# Changing a nanobody against a RelE/ParE family toxin

The target is a type II toxin-antitoxin system RelE/ParE family toxin from Endozoicomonas, and the binder is a nanobody; residues are numbered sequentially along each chain.

Target sequence: MKVRLSVAARDDYRKIATYLDEHCPAVTDRILDTLKFNLDRLQDHPMAGNKVGRYRKIQVVGTPYVMYYLLTTSELLVVRIFHEKQKR

Starting nanobody, the first working design: EVQLVESGGGLVQTGDSLRLSCAASGSIDFPLYLAWFRQAPGKQRELVARVRVSGGTNYADFAKVRFTISRDTAKQTVYLQMSSLRPEDTAVYYCAVKISNAFYWGQGTQVTVSS

Predicted complex (target, then binder):
């Protein structure tokens, strides 16, 4: 199954990294690595997220972040990466 | 798959300036940082400078004053501005991206500084 990030999700990632480097620089690399690791795991288990309309939503274990993604027969598209308390 | 292509190397004289460019083909997902490394003949590859996805930079001691790393996030391009070049800067310069525990490397561009 092909996995990719939308333009919006790549921008979300950059903003997360910027926030962490500014406020919690000691943990930035660990959090970003954990996002990558969980996306790799999700590629193996694409149905793991809970359905929310057309999307699936999954908490990224070990972080305060949630990934929203679309799933087709051949592709997993991460559409957004939000903080769990972030509106939207 | 990430592919990195360096450009801007060449033969220059002591005291000259040179700007290296590195363009990424495709999308870079989950980078920790982009970097320039260099390798002189018979020596190990060494970090020159790096820039984090957040924009923070770090430099090797030999590069702190004379070199500047920057990136164009819209174009997924990283640059190395080198000033006051010296013969000891002669090396192949490599662009790299760090993703998790792995580096992905370009092919390198030769910089040769004559005395």
């Amino acid at each position: 199954m092909k996995v990719r990030l939308s333009v919006a999700a790549r921008d979300d990632y950059r903003k997360i990294a910027t926030y962490l480097d500014e406020h919690c620089p000691a943990v930035t690399d660990r959090i970003l690595d954990t996002l990558k690791f969980n996306l790799d795991r999700l590629q193996d288990h694409p149905m793991a997220g809970n359905k929310v309309g057309r999307y699936r939503k999954i908490q990224v274990v070990g972080t305060p972040y949630v990934m929203y993604y679309l799933l087709t027969t051949s592709e997993l598209l991460v559409v957004r990466i939000f903080h769990e308390k972030q509106k939207r | 798959e990430v592919q990195l292509v360096e450009s801007g190397g060449g033969l220059v004289q002591t005291g000259d300036s040179l700007r290296l460019s590195c363009a990424a083909s495709g999308s870079i997902d989950f980078p920790l940082y982009l970097a320039w490394f260099r390798q002189a003949p018979g020596k190990q590859r060494e970090l020159v400078a790096r820039v984090r996805v957040s924009g923070g930079t770090n430099y090797a001691d030999f590069a702190k004053v004379r070199f500047t790393i920057s990136r164009d996030t819209a174009k997924q391009t990283v640059y190395l501005q080198m000033s006051s070049l010296r013969p000891e800067d002669t090396a192949v310069y490599y662009c790299a991206v760090k993703i998790s525990n792995a580096f992905y490397w370009g092919q390198g561009t030769q910089v040769t500084v004559s005395s």

Every structure and every binding outcome described here comes from a computer model; none has been measured in a laboratory.

## 1. N101->K

Does N101->K, in the binder's CDR3, improve binding to the target?

No, it is predicted to be roughly neutral, so the working design stays as it was. Neither the old asparagine nor the new lysine holds a steady contact with the target. The one listed difference is elsewhere: the binder's L32 no longer packs against the target's D29. A side chain that meets nothing has little to gain or lose, which probably explains the flat result.

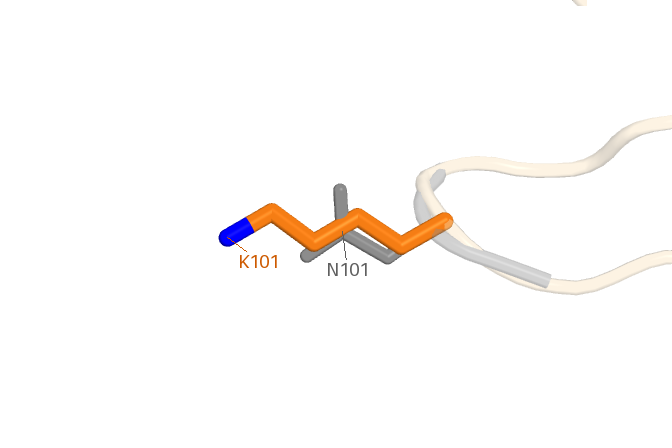
Close-up of N101->K, with the old side chain in gray, the new one in orange and the target in blue; no target residue is close enough to be drawn. In every panel, a dashed line is a polar contact in that particular model; the description keeps to bonds found in a majority of the models.

## 2. F30->V

How should the F30->V variant, changed in CDR1, be ranked against the working design in binding the target?

Far below it, the model predicts, and the change is dropped. In the working design, the binder's F30 packs against the target's L5, Y13, L35, K36 and L39, while its backbone hydrogen-bonds to Y13. With valine, the model finds no placement it trusts. Valine is nonpolar too, but much smaller, so it likely fills too little of this greasy patch.

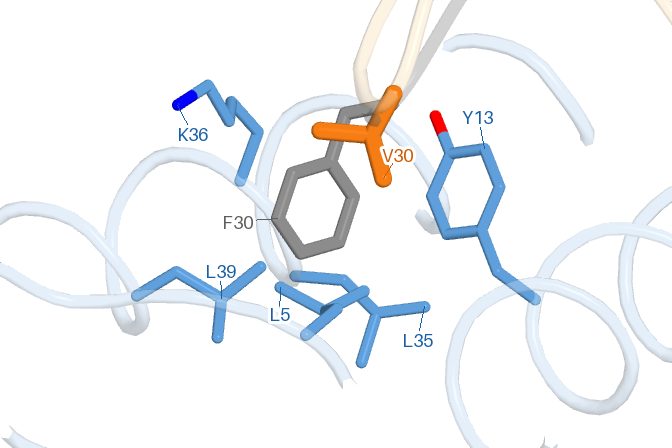
Close-up of F30->V, with the target's L5, Y13, L35, K36 and L39.

## 3. F30->Y/R52->G

Which direction does binding move with F30->Y/R52->G, one change in CDR1 and one in CDR2?

Sharply downward, by prediction, and neither change is kept. F30 covers the target's greasy patch, while the binder's R52 forms salt bridges with the target's D21 and D29 and packs against D21. The double variant has no reliable modelled pose. Glycine has no charge to offer those two acids, which may be part of the loss. Tyrosine also adds a polar group at position 30, and this step cannot separate the two effects.

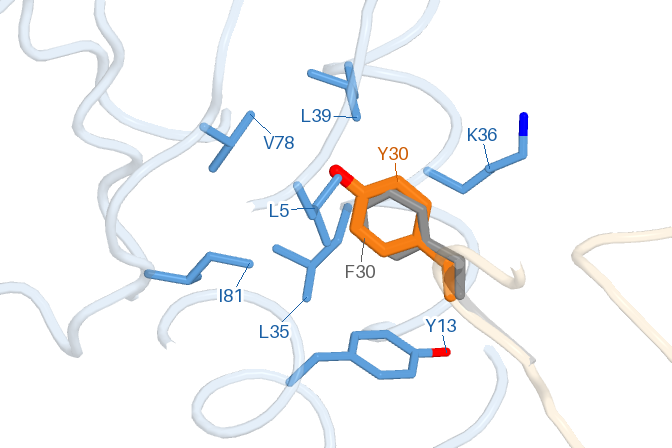
Close-up of F30->Y, the variant laid onto the earlier design's pose, with the target's L5, Y13, L35, K36, L39, V78 and I81.

## 4. V53->Y

Does V53->Y, in CDR2, improve binding to the target?

No, it is predicted to make binding much worse, and the working design is unchanged. The binder's V53 is a small nonpolar residue that packs against the target's Y13 and R14. Once it becomes tyrosine, the model cannot place the binder with confidence. The likeliest reason is size: tyrosine is far bulkier than valine, and this spot may not have room for it.

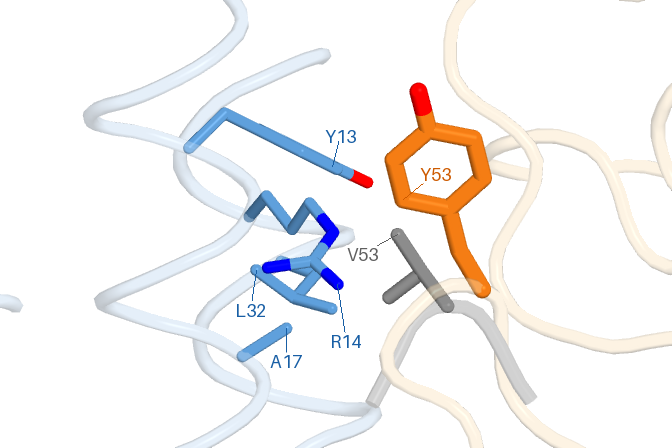
Close-up of V53->Y, with the target's Y13, R14, A17 and L32.

## 5. F30->G

How should the F30->G variant be ranked against the working design in binding the target?

Far below it, according to the model, so F30 stays. This change removes the side chain that packs against the target's L5, Y13, L35, K36 and L39. No dependable pose emerges for the variant. Glycine keeps a backbone but has nothing to cover the greasy patch, which suggests that the backbone hydrogen bond to Y13 is not enough by itself.

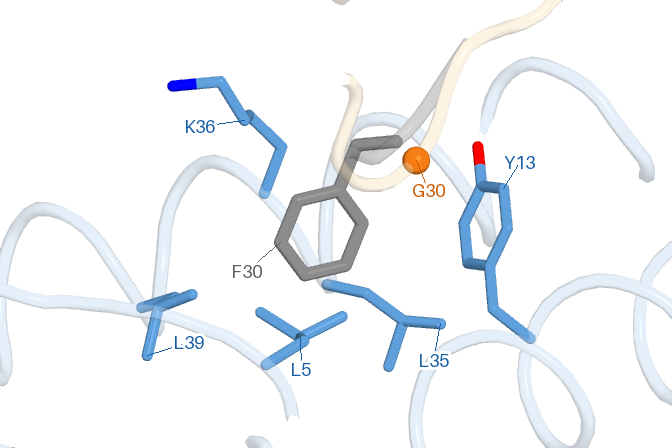
Close-up of F30->G, the variant laid onto the earlier design's pose, with the target's L5, Y13, L35, K36 and L39.

## 6. I99->L

Which direction does binding move with I99->L, in CDR3?

Steeply downward, the prediction says, and the isoleucine remains. In the working design, the binder's I99 packs against the target's K36. With leucine, the modelled complex is no longer trustworthy. The two side chains are equally greasy and nearly equal in size, differing mainly in where they branch. The contacts therefore do not explain so large a drop; a sensitivity to shape is only a possibility.

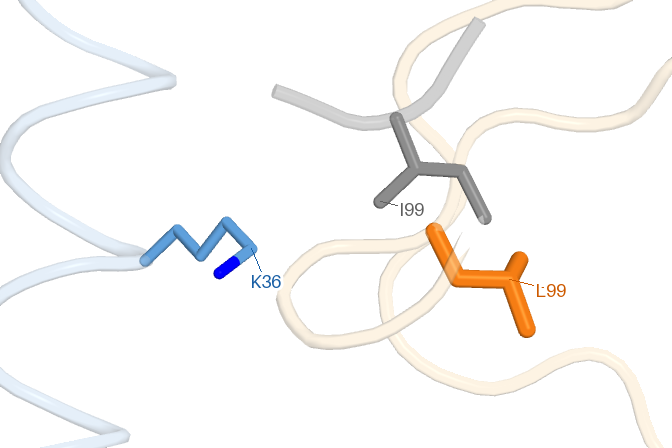
Close-up of I99->L, with the target's K36.

## 7. S100->V

Does S100->V, next along CDR3, improve binding to the target?

No, the model expects much worse binding, and the change is not carried forward. The binder's S100 sits at the edge of the contact, only lightly touching the target's D33 and K36. The valine variant gives no pose worth relying on. Serine is small and polar, whereas valine is nonpolar, and that is probably a poor match for two charged neighbors.

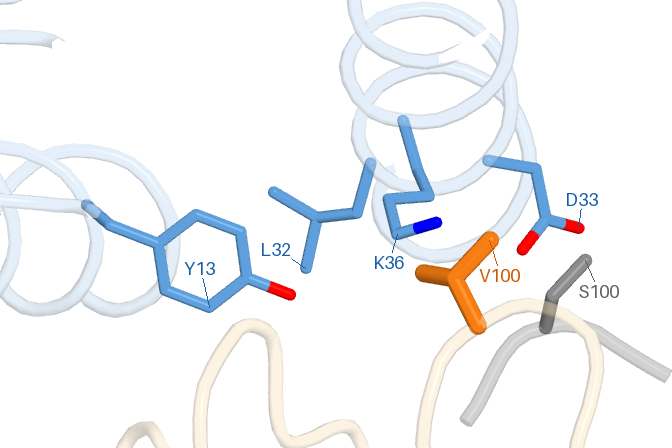
Close-up of S100->V, with the target's Y13, L32, D33 and K36.

## 8. L32->I/N101->K

How should the L32->I/N101->K variant, with one change in CDR1 and one in CDR3, be ranked against the working design in binding the target?

Above it, by prediction, and both changes join the working design. The binder's L32 packs against the target's D29 and L32; the replacement isoleucine only grazes Y13 and D29. The new K101 comes lightly into contact with the target's D33, where opposite charges may help. Lysine alone was neutral in step 1, so the gain seems to need the isoleucine, by itself or in combination. The contacts do not show why.

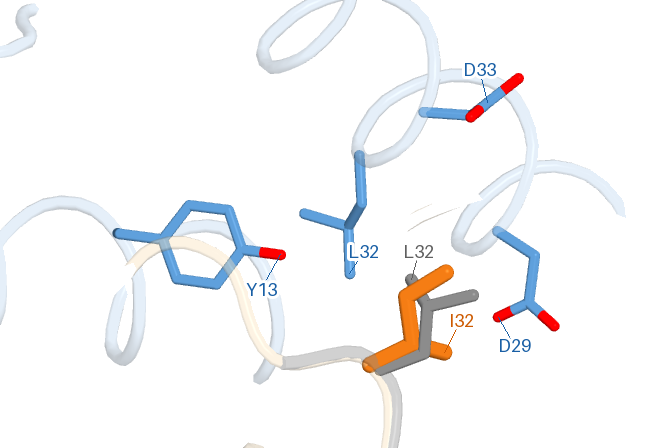
Close-up of L32->I, with the target's Y13, D29, L32 and D33.

## 9. D29->F/I32->L

Which direction does binding move with D29->F/I32->L, two changes within CDR1?

Far downward, in the model's estimate, so the working design keeps D29 and I32. The binder's D29 packs against the target's L5 and forms a salt bridge with R10. Phenylalanine gives up that charge pair, though it packs widely, against V3, R4, L5, K36 and L39. L32 now packs against the target's L32, and S100 loses a hydrogen bond to D33. Losing the charge pair is a plausible cause, but the second change leaves the blame shared.

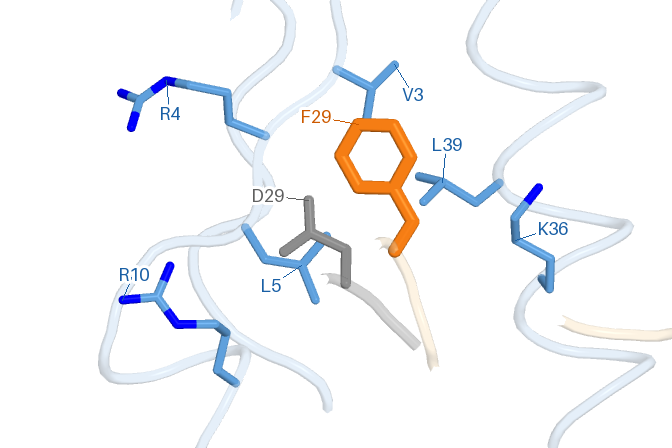
Close-up of D29->F, with the target's V3, R4, L5, R10, K36 and L39.

## 10. S54->N

Does S54->N, in CDR2, improve binding to the target?

No, it is predicted to make binding worse, and the serine is retained. The binder's S54 packs against the target's T18 and D21 and hydrogen-bonds to D21. Asparagine keeps the packing but not the hydrogen bond. Nearby, the binder's V53 shifts its packing from Y13 to A17. Asparagine is polar but larger than serine, so the extra size may disturb a close fit.

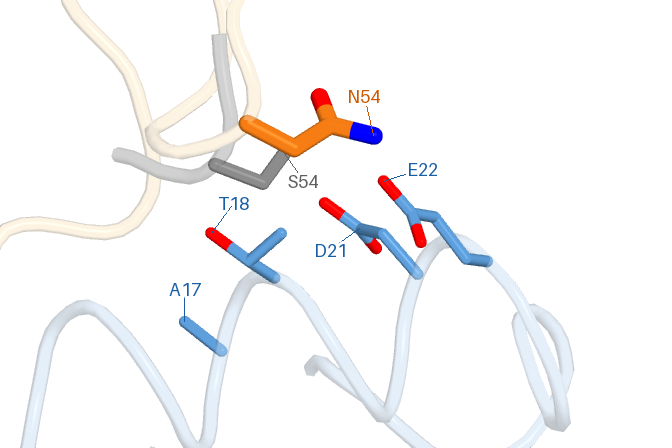
Close-up of S54->N, with the target's A17, T18, D21 and E22.

## 11. I32->W

How should the I32->W variant be ranked against the working design in binding the target?

Far below it, the model predicts, and I32 stays in place. That isoleucine makes only light contact with the target's Y13 and D29. Tryptophan leaves the model without a credible pose. It is much the larger side chain, and the simplest inference is that position 32 cannot accommodate the added bulk.

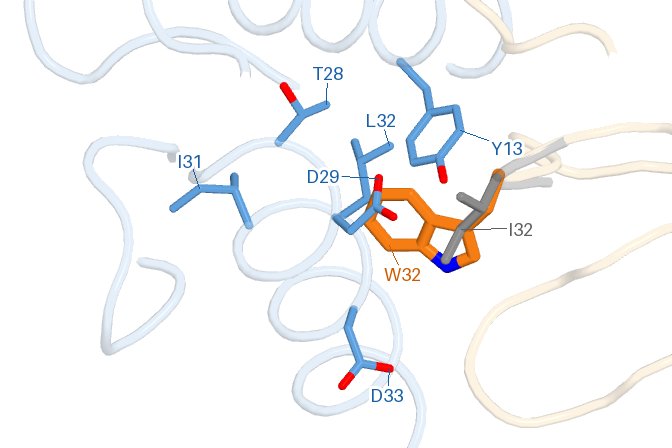
Close-up of I32->W, the variant laid onto the earlier design's pose, with the target's Y13, T28, D29, I31, L32 and D33.

## 12. A102->T

Which direction does binding move with A102->T, toward the end of CDR3?

Nowhere; it is predicted to stay flat, and the working design keeps its alanine. Neither A102 nor the replacement threonine makes a steady contact with the target. Threonine is a little larger and more polar, but with no target residue nearby those properties probably have nothing to act on.

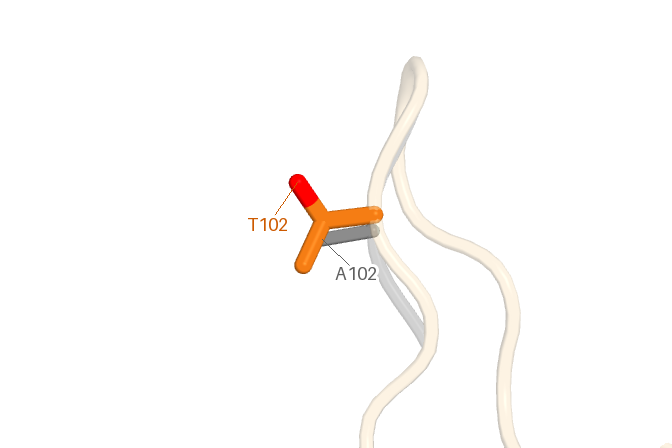
Close-up of A102->T; no target residue is close enough to be drawn.

## 13. L34->M

Does L34->M, in CDR1, improve binding to the target?

No, the model calls it roughly neutral, and L34 is left alone. Although this residue belongs to a binding loop, it does not steadily contact the target, either as leucine or as methionine. Both side chains are nonpolar and similar in size, so a flat result is unsurprising.

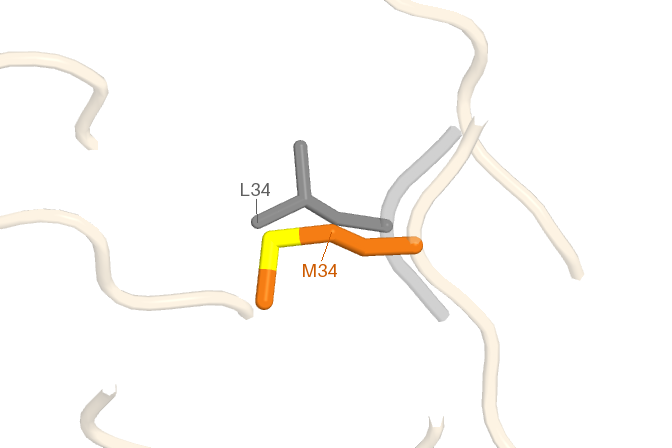
Close-up of L34->M; no target residue is close enough to be drawn.

## 14. P31->F

How should the P31->F variant, also changed in CDR1, be ranked against the working design in binding the target?

Above it, by prediction, so F31 enters the working design. The binder's P31 makes a backbone hydrogen bond to the target's Y13, and phenylalanine keeps it. The listed gain is next door, where the binder's D29 now packs against R10 as well as pairing with its charge. The new ring has no packing of its own listed, so the contacts account for the improvement only in part.

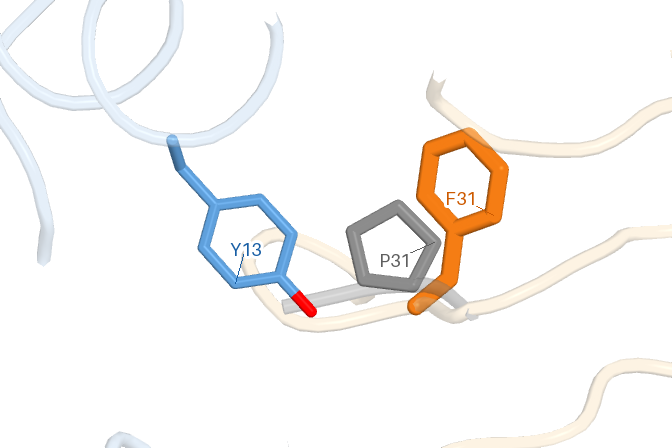
Close-up of P31->F, with the target's Y13.

## 15. F30->E/V53->E

Which direction does binding move with F30->E/V53->E, one change in CDR1 and one in CDR2?

Strongly downward, the model predicts, and both original residues stay. F30 packs against the target's L5, Y13, L35, K36 and L39, while V53 packs against Y13 and R14. With two glutamates, no convincing pose remains. Charged side chains are poorly suited to replacing greasy contacts, even with K36 and R14 nearby. The step does not show which glutamate does more harm.

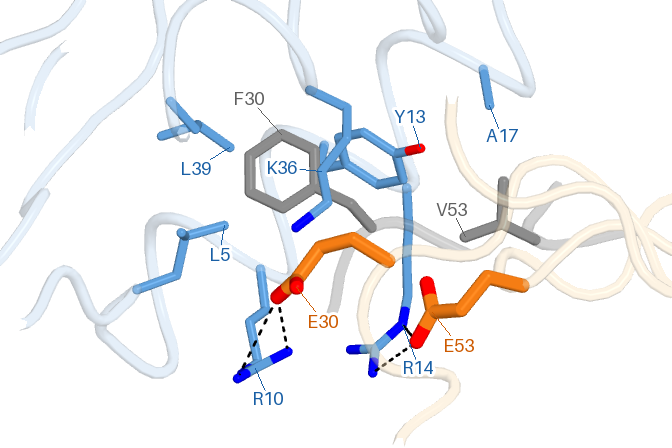
Close-up of F30->E/V53->E, with the target's L5, R10, Y13, R14, A17, K36 and L39.

## 16. S54->M

Does S54->M improve binding to the target?

No, much worse binding is predicted, and the change is discarded. In the current working design, the binder's S54 packs against the target's A17, T18 and D21 and hydrogen-bonds to D21. Methionine yields no pose the model stands behind. It is longer than serine and cannot replace that hydrogen bond with its nonpolar side chain, so both size and polarity may count against it.

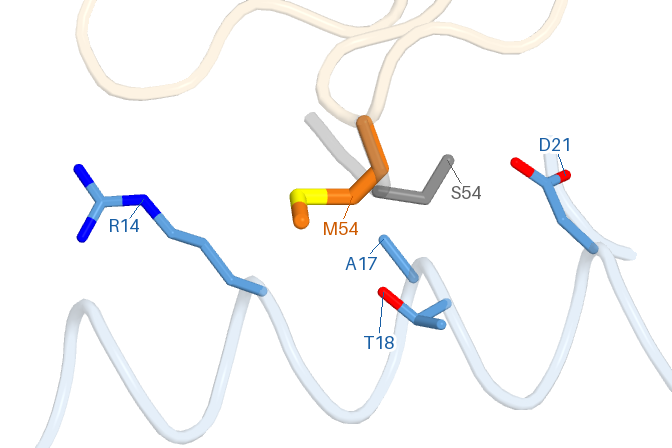
Close-up of S54->M, with the target's R14, A17, T18 and D21.

## 17. F30->M

How should the F30->M variant be ranked against the working design in binding the target?

Above it, in the model's prediction, and M30 is carried forward. Methionine still packs against the target's L5, Y13, L35 and K36, losing only L39, and keeps the backbone hydrogen bond to Y13. In CDR3, I99 gains packing against K36, and K101 gains a backbone hydrogen bond to D33. Methionine is long, flexible and nonpolar, so it can plausibly cover the patch where valine and glycine fall short.

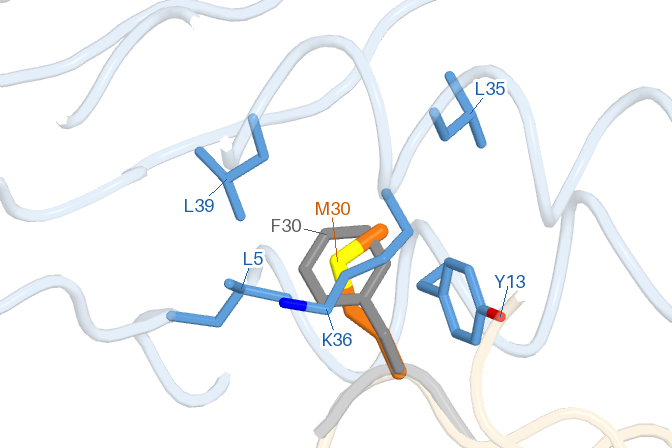
Close-up of F30->M, with the target's L5, Y13, L35, K36 and L39.

## 18. K101->G

Which direction does binding move with K101->G?

Downward, by prediction, so the lysine stays. The binder's K101 packs against the target's D33 and makes a backbone hydrogen bond to it. Glycine keeps the backbone bond but loses the packing. S100 also loses its hydrogen bond to D33, and S54 its packing against D21. A positive side chain beside an acidic residue is a sensible match, and its removal probably contributes to the decline.

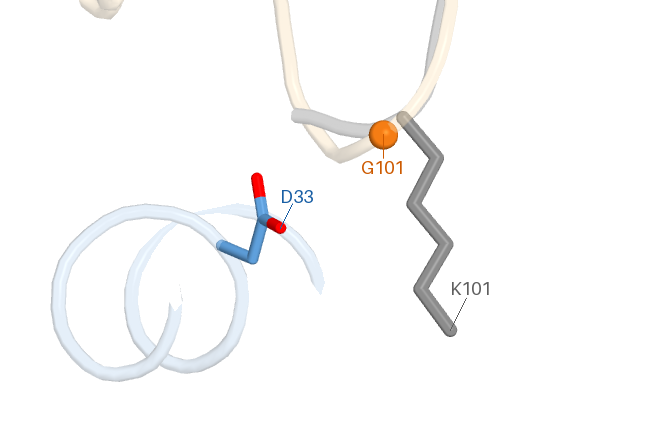
Close-up of K101->G, with the target's D33.

## 19. S54->M

Does S54->M improve binding to the target now that the working design carries M30?

No, the model again predicts much worse binding, and S54 remains. The serine has the same contacts as in step 16: packing against the target's A17, T18 and D21, plus a hydrogen bond to D21. Methionine once more leaves no well-supported pose. The new neighbor in CDR1 does not rescue it, which fits the idea that this position wants something small and polar.

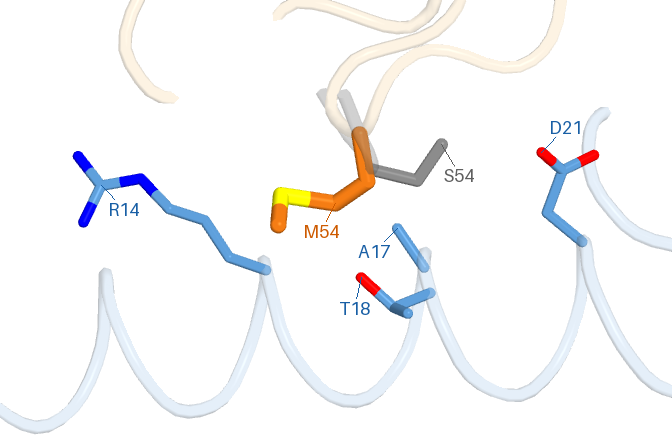
Close-up of S54->M, with the target's R14, A17, T18 and D21.

## The final design

The overall best is the working design from step 17, which differs from the start by F30->M, P31->F, L32->I and N101->K. It is predicted to bind far better than the starting nanobody.

Final nanobody: EVQLVESGGGLVQTGDSLRLSCAASGSIDMFIYLAWFRQAPGKQRELVARVRVSGGTNYADFAKVRFTISRDTAKQTVYLQMSSLRPEDTAVYYCAVKISKAFYWGQGTQVTVSS

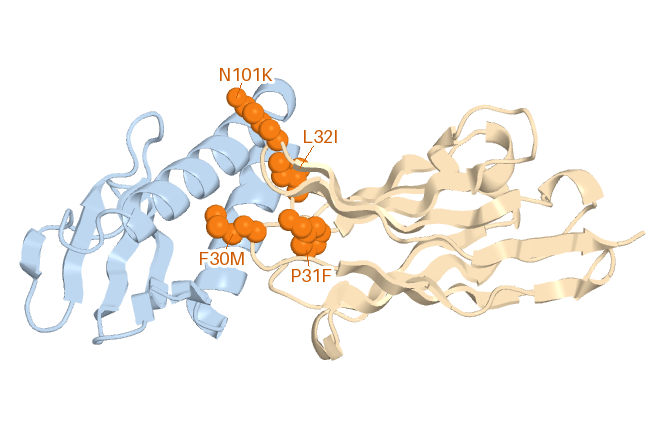
The whole final complex, with the target in pale blue, the binder in pale orange and the side chains that differ from the start as orange spheres.

## What this target wants from a binder

The predictions favor a binder that combines a greasy center with well-placed polar and charged contacts. At position 30, they favor a large, nonpolar side chain over the target's L5, Y13, L35 and K36: methionine ranks best, phenylalanine serves, and valine and glycine are too small. Tyrosine and glutamate also fail there, though each was tested alongside another change.

Around that center, the binder's D29 suits the target's R10, and R52 suits the target's D21 and D29. Both lessons rest on double changes, so they are tentative. Position 53 favors the small, nonpolar valine over tyrosine, and probably over glutamate. Position 54 favors serine, small and able to hydrogen-bond to D21; asparagine is worse and methionine much worse.

Position 31 accepts phenylalanine with a predicted gain. Position 32 does well with isoleucine, and tryptophan is best avoided. In CDR3, I99 and S100 are best left alone, while lysine at 101 suits the target's D33 in the later design, even though it did nothing by itself at the start. Positions 34 and 102 make no steady contact, and the single changes tried there offer no predicted benefit.